Researcher: What surface does this nanobody cover on our target, a bacterial thioredoxin-like fold domain-containing protein?

Target: MKQLCILFLILFQMSCSNLSPAEQELRKTIDKHLCYDLLETVRQGNTFLTLEELRQQYDYLSVVYLQNGCRPCYPKFIEWQQMADSLHYPDNYSVLFVIQGNSYEGFMNEVLNIDYVKDRYYIIMDPEFKFLEANKDIPRWIIDALVLIDAENKIMMVRAPWLNEKIA

Starting nanobody: EVQLVESGGGVVQPGGSLRLSCAASGSIFSINVMYWYRQAAGIERELIATIRSDGKTWYVDSVKGRFTISRDNSENTMYLQMNSLRAEDTGLYYCAALVRRDGTILYYWGQGTLVTVSS

Modeller: It covers a polar helix bearing target E53, Q56 and Q57, the adjoining D59, and strands and loops around Q44, Y93, R120 and Y122. Numbering is sequential along each chain, with no antibody scheme. All structures and binding outcomes here are computed, and none has been measured.

Researcher: The opening round pairs Y35N with W58L. Binder Y35 hydrogen-bonds to target Q57, and W58 rests against target Q56. How would you characterise the effect?

Modeller: Unfavourable: predicted binding suffers, so the start remains the current lead. The variant cannot be placed reliably. Shrinking both aromatics may leave the helix poorly covered.

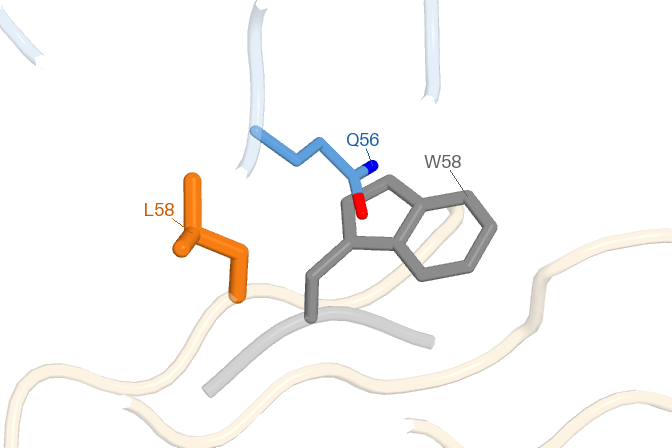
W58L beside target Q56, with the old side chain gray, the new one orange and the target blue. Dashes in these pictures mark polar contacts in a single prediction; the text counts only contacts that most of the models share.

Researcher: In CDR3, G103 grazes target R120, while I105 lies against target Q44, R120 and Y122. Does G103F with I105Y cost us anything?

Modeller: Yes, some predicted binding is lost. The pose is uncertain, though the added rings could crowd the loop.

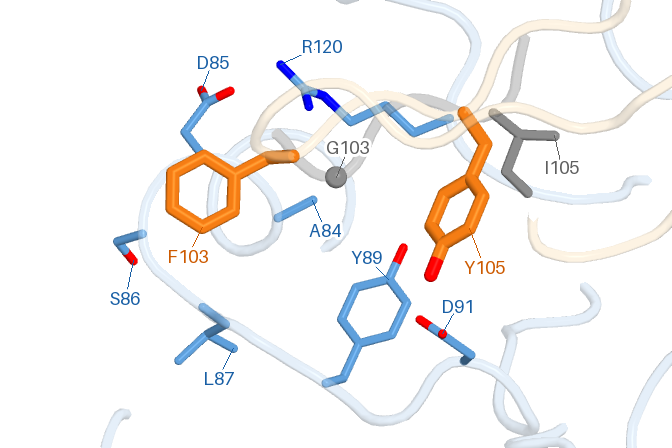
G103F and I105Y overlaid on the earlier pose, near target A84, Y89 and R120.

Researcher: Is I105Y alone, replacing that same isoleucine, a weaker or stronger partner?

Modeller: Weaker, the prediction suggests. No dependable pose emerges, but tyrosine may be too bulky for this spot.

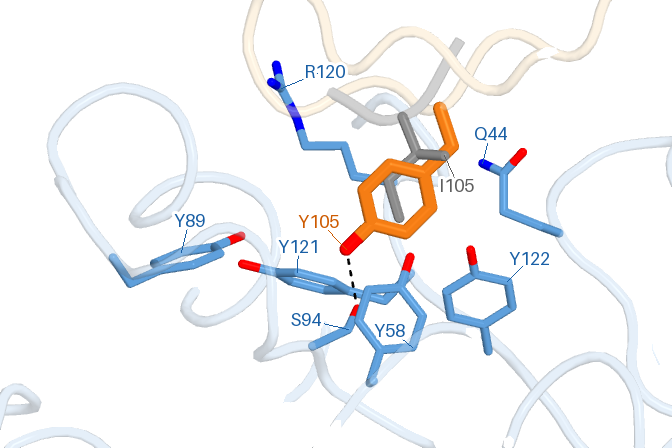
I105Y near target Q44, R120 and Y122.

Researcher: Next come D102L, I105E and Y107I. Besides I105's packing, these involve D102's backbone bond to target R120 and Y107's contacts with target T47 and Y122. Do they undermine the current lead?

Modeller: Yes, they undermine its predicted binding. The geometry is unresolved. Burying a charge at 105 or losing Y107's hydrogen bond to target Y122 could be responsible.

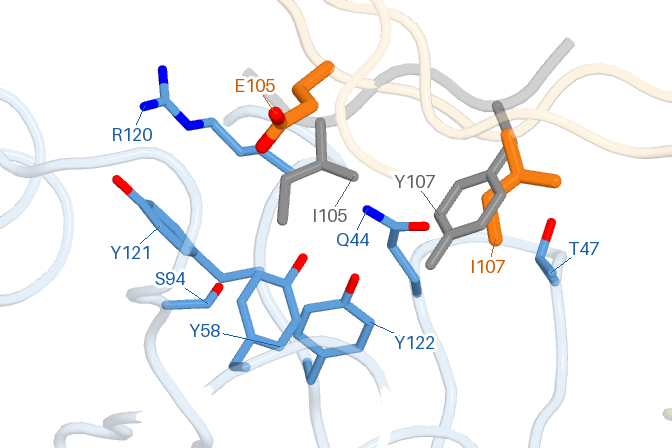
I105E and Y107I near target Q44, T47, R120 and Y122.

Researcher: In CDR2, R52 forms a salt bridge with target D59, and W58 meets target Q56. Briefly: R52H plus W58G, and binding?

Modeller: They impair it, as modelled, and leave the placement unclear. Histidine is shorter and mostly neutral, so probably pairs poorly with aspartate, while glycine offers no side chain for packing.

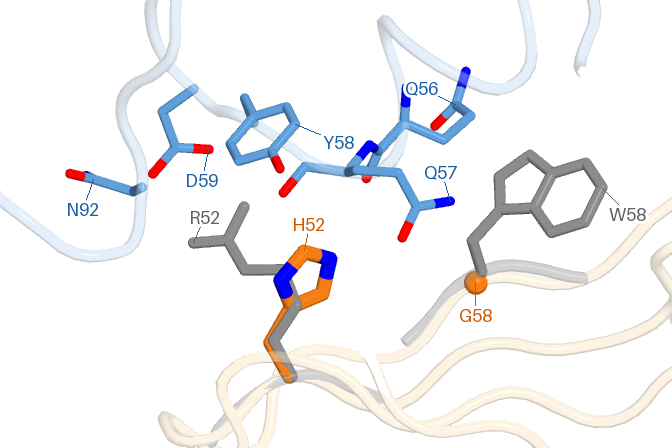
R52H and W58G overlaid on the earlier pose, near target Q56 and D59.

Researcher: Characterise Y35R, which replaces the CDR1 tyrosine bonded to target Q57.

Modeller: Favourable: predicted binding improves, making this the current lead. R35 keeps the Q57 contacts, lies along target E53 and hydrogen-bonds to its backbone. Binder T50 and W58 gain hydrogen bonds to target Q56 and E52, respectively. A long, positive hydrogen-bond donor seems to suit this acidic, polar helix.

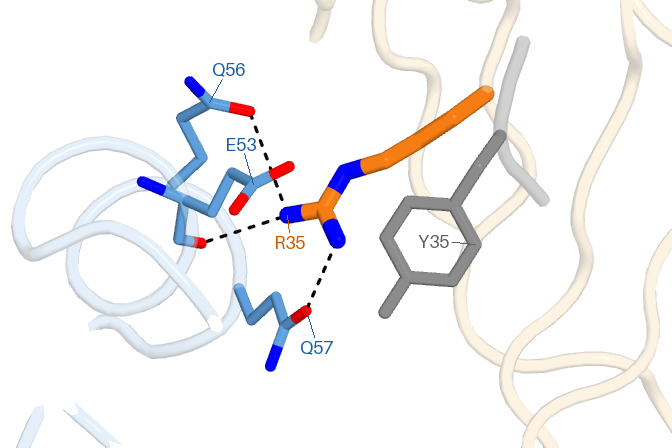
Y35R beside target E53, Q56 and Q57.

Researcher: Binder R100 leans on target Y89 and bonds to the backbone of P90 and Y93. Is there a cost to R100Q?

Modeller: Yes, binding is predicted to drop. The new contacts are uncertain, but glutamine may lack the reach to serve those backbone carbonyls.

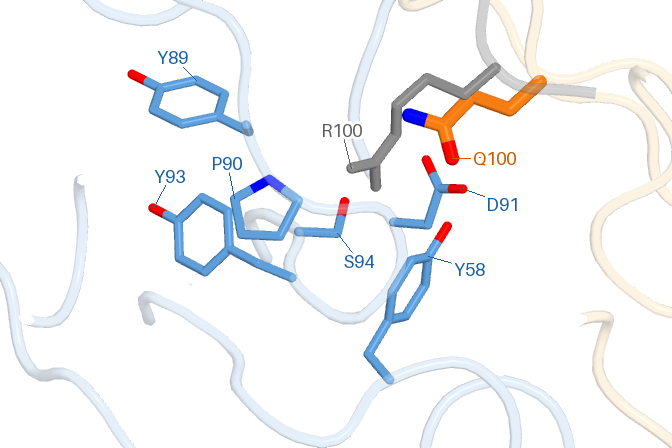
R100Q near target Y89, P90 and Y93.

Researcher: L98R, R100I and T104Q change that arginine and marginal contacts, L98 near target Q57 and T104 near target R120. Weaker or stronger?

Modeller: Much weaker in the prediction, with no trustworthy pose. Isoleucine cannot supply R100's side-chain hydrogen bonds, though the other swaps may contribute.

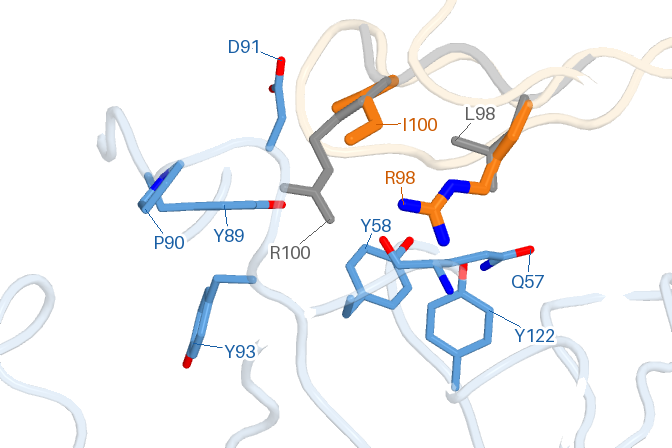
L98R and R100I overlaid on the earlier pose, near target Q57, Y89 and Y93.

Researcher: Binder R35 holds target E53 and Q57, and I105 sits against target Q44 and Y122. Does R35S with I105P undermine what the current lead does well?

Modeller: No, it builds on it with a large predicted gain, and both swaps carry forward. S35 has no consistent target contact, while P105 nestles against target Q44 and R120. Binder Y107 gains packing with target Q57, and binder D54 no longer sits close to the like-charged target D59, although T50 loses its hydrogen bond. Proline may stiffen CDR3 in a useful shape, but its effect is not isolated.

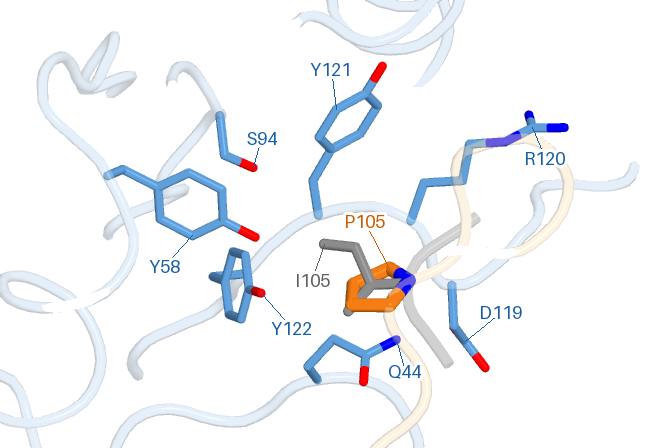
I105P near target Q44, R120 and Y122.

Researcher: Binder D102 now forms salt bridges with target K118 and R120, and Y107 contacts target T47, Q57 and Y122. In brief, what do D102V and Y107W do?

Modeller: They sharply impair predicted binding. W107 still reaches those partners, but V102 merely brushes target D85. The lost salt bridges are a likely cause, though tryptophan may share the blame.

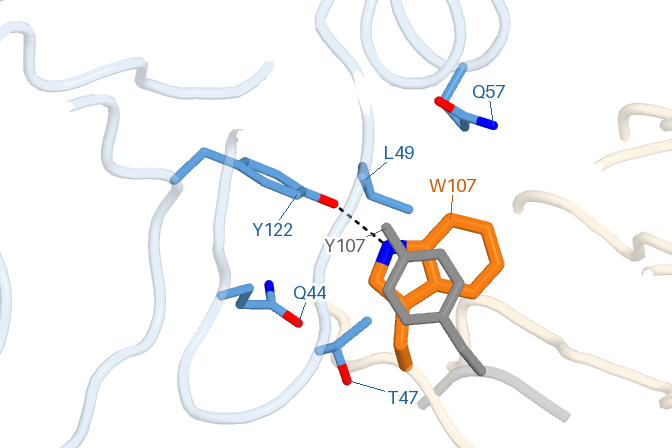
Y107W near target Q44, T47, Q57 and Y122.

Researcher: Binder W58 contacts target E52 and Q56, while G103 skims target Y89 and R120. What is the effect of W58L with G103W?

Modeller: Neutral: predicted binding is about the same, and the current lead stays. L58 retains only the Q56 contact, while W103 settles against target A84 and Y89. A gain at one site may offset a loss at the other.

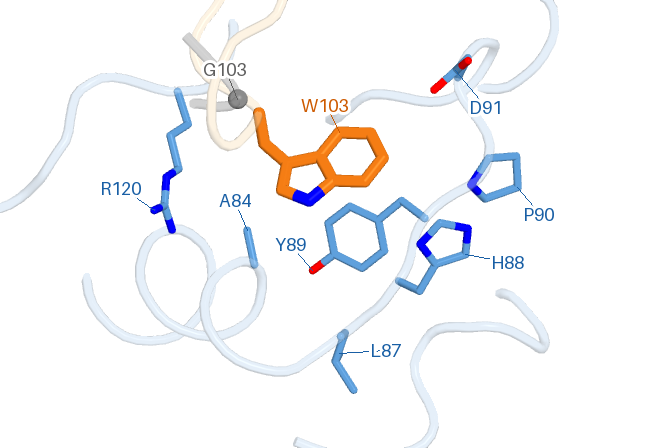
G103W near target A84, Y89 and R120.

Researcher: Do L98I, G103I and Y107L cost us anything? L98 and Y107 both meet target Q57, and G103 makes little contact.

Modeller: Yes, a great deal of predicted binding. The arrangement is uncertain, but leucine cannot reproduce Y107's hydrogen bonds to target Q57 and Y122, which may matter.

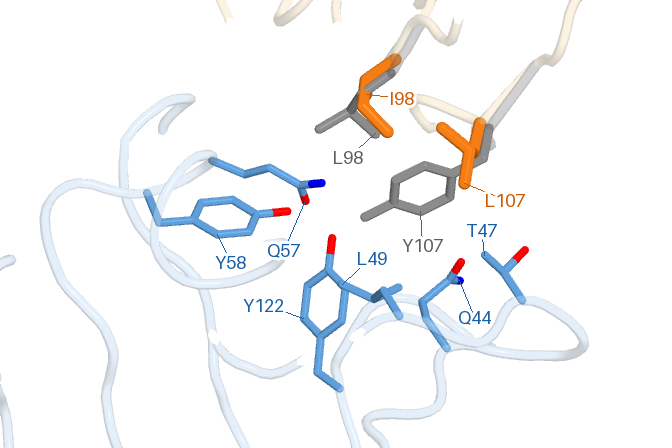
L98I and Y107L overlaid on the earlier pose, near target T47, Q57 and Y122.

Researcher: K56L with Y107M replaces that tyrosine and a lysine paired with target D59. Is this a weaker or stronger partner?

Modeller: Far weaker, by prediction, and without a settled pose. Both replacements are nonpolar, so forfeiting the salt bridge and hydrogen bonds is a plausible reason.

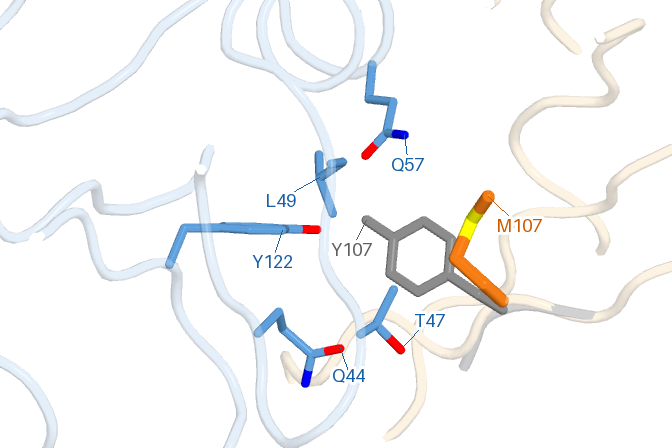
Y107M overlaid on the earlier pose, near target T47, Q57 and Y122.

Researcher: This round combines S35R, G103Y and T104E, where the old residues at most graze the target. Does it undermine the current lead?

Modeller: No, it builds on it: predicted binding improves, and all three swaps are kept. R35 again engages target E53 and Q57, and also bonds to Q56. Y103 fits against target A84, Y89 and R120 and hydrogen-bonds to Y89's backbone, while E104 rests on R120. Binder T50 and R52 gain bonds to Q56. Broader coverage probably helps, though no single swap can take the credit.

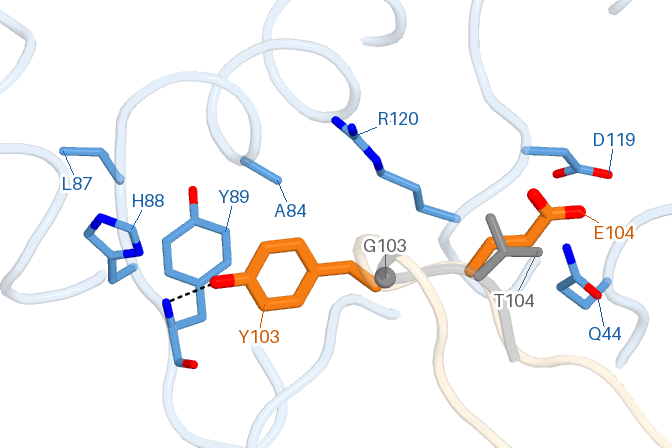
G103Y and T104E near target A84, Y89 and R120.

Researcher: Briefly: R35Y, W58Y and L98P? All the old residues touch the target helix, at E53, Q56 or Q57.

Modeller: They severely impair modelled binding, and the contacts cannot be read reliably. Tyrosine already trailed arginine at 35, and proline could distort the base of CDR3.

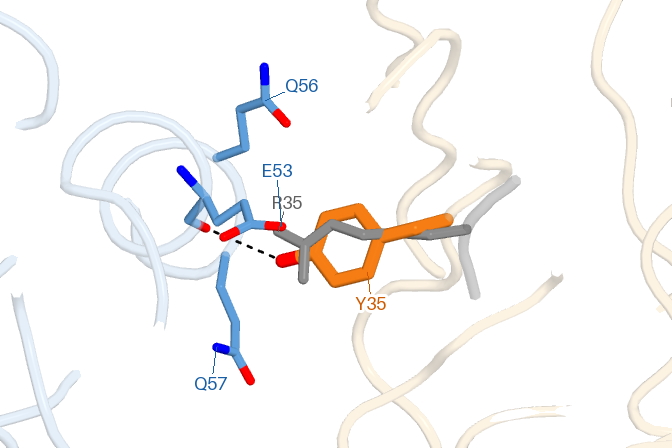
R35Y beside target E53, Q56 and Q57.

Researcher: Characterise R52N, R100W and P105Q. R52 pairs with target D59, R100 bonds to target Y93 and S94, and P105 touches target Q44, R120 and Y122.

Modeller: Very unfavourable: predicted binding suffers heavily. With no clear pose, I can only infer that removing both arginines and loosening the loop disrupts several anchors.

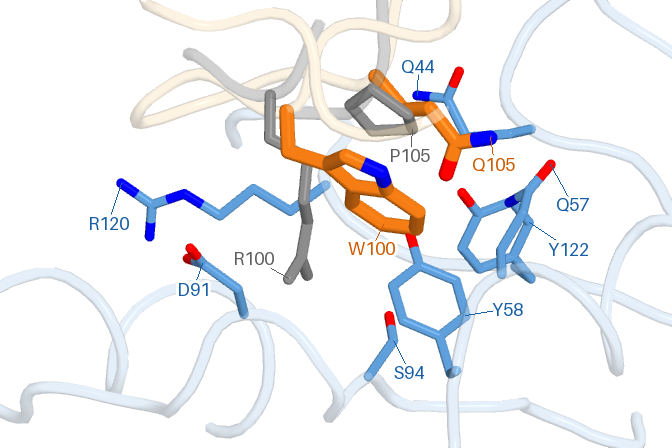
R100W and P105Q overlaid on the earlier pose, near target Y58, S94 and R120.

Researcher: Which design ranks best overall?

Modeller: The one carrying Y35R, G103Y, T104E and I105P. It is predicted to bind far better than the start, with a confidently modelled interface.

Its sequence: EVQLVESGGGVVQPGGSLRLSCAASGSIFSINVMRWYRQAAGIERELIATIRSDGKTWYVDSVKGRFTISRDNSENTMYLQMNSLRAEDTGLYYCAALVRRDYEPLYYWGQGTLVTVSS

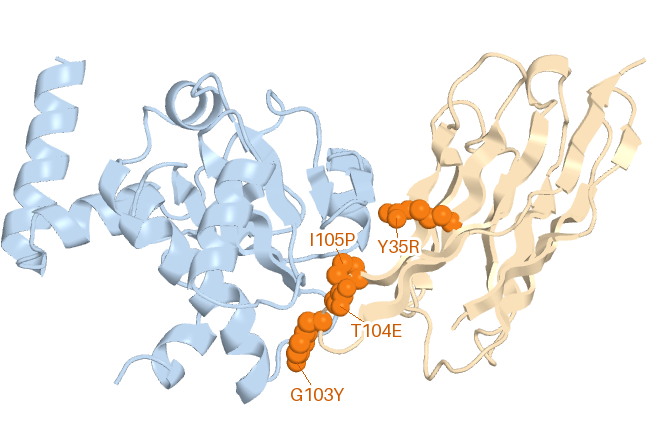
The final complex, with the target pale blue, the binder pale orange and side chains differing from the start as orange spheres.

Researcher: What does this target want from a binder?

Modeller: Along the target helix, the predictions favour long hydrogen-bond donors backed by packing. Arginine at binder 35 beats tyrosine, although serine is tolerated alongside P105. Binder W58 and L98 cover target Q56 and Q57, while positive R52 and K56 meet target D59.

In CDR3, they favour arginine at 100 to reach the target backbone, an acid at 102 facing target K118 and R120, compact proline at 105, and tyrosine at 107 for packing and hydrogen bonding. An aromatic at 103 can cover target A84 and Y89, though variants carrying one have mixed outcomes.

Single swaps argue against tyrosine at 105 and glutamine at 100. Less directly, combined swaps argue against removing the charges at 52, 56 and 102 or replacing the tyrosine at 107.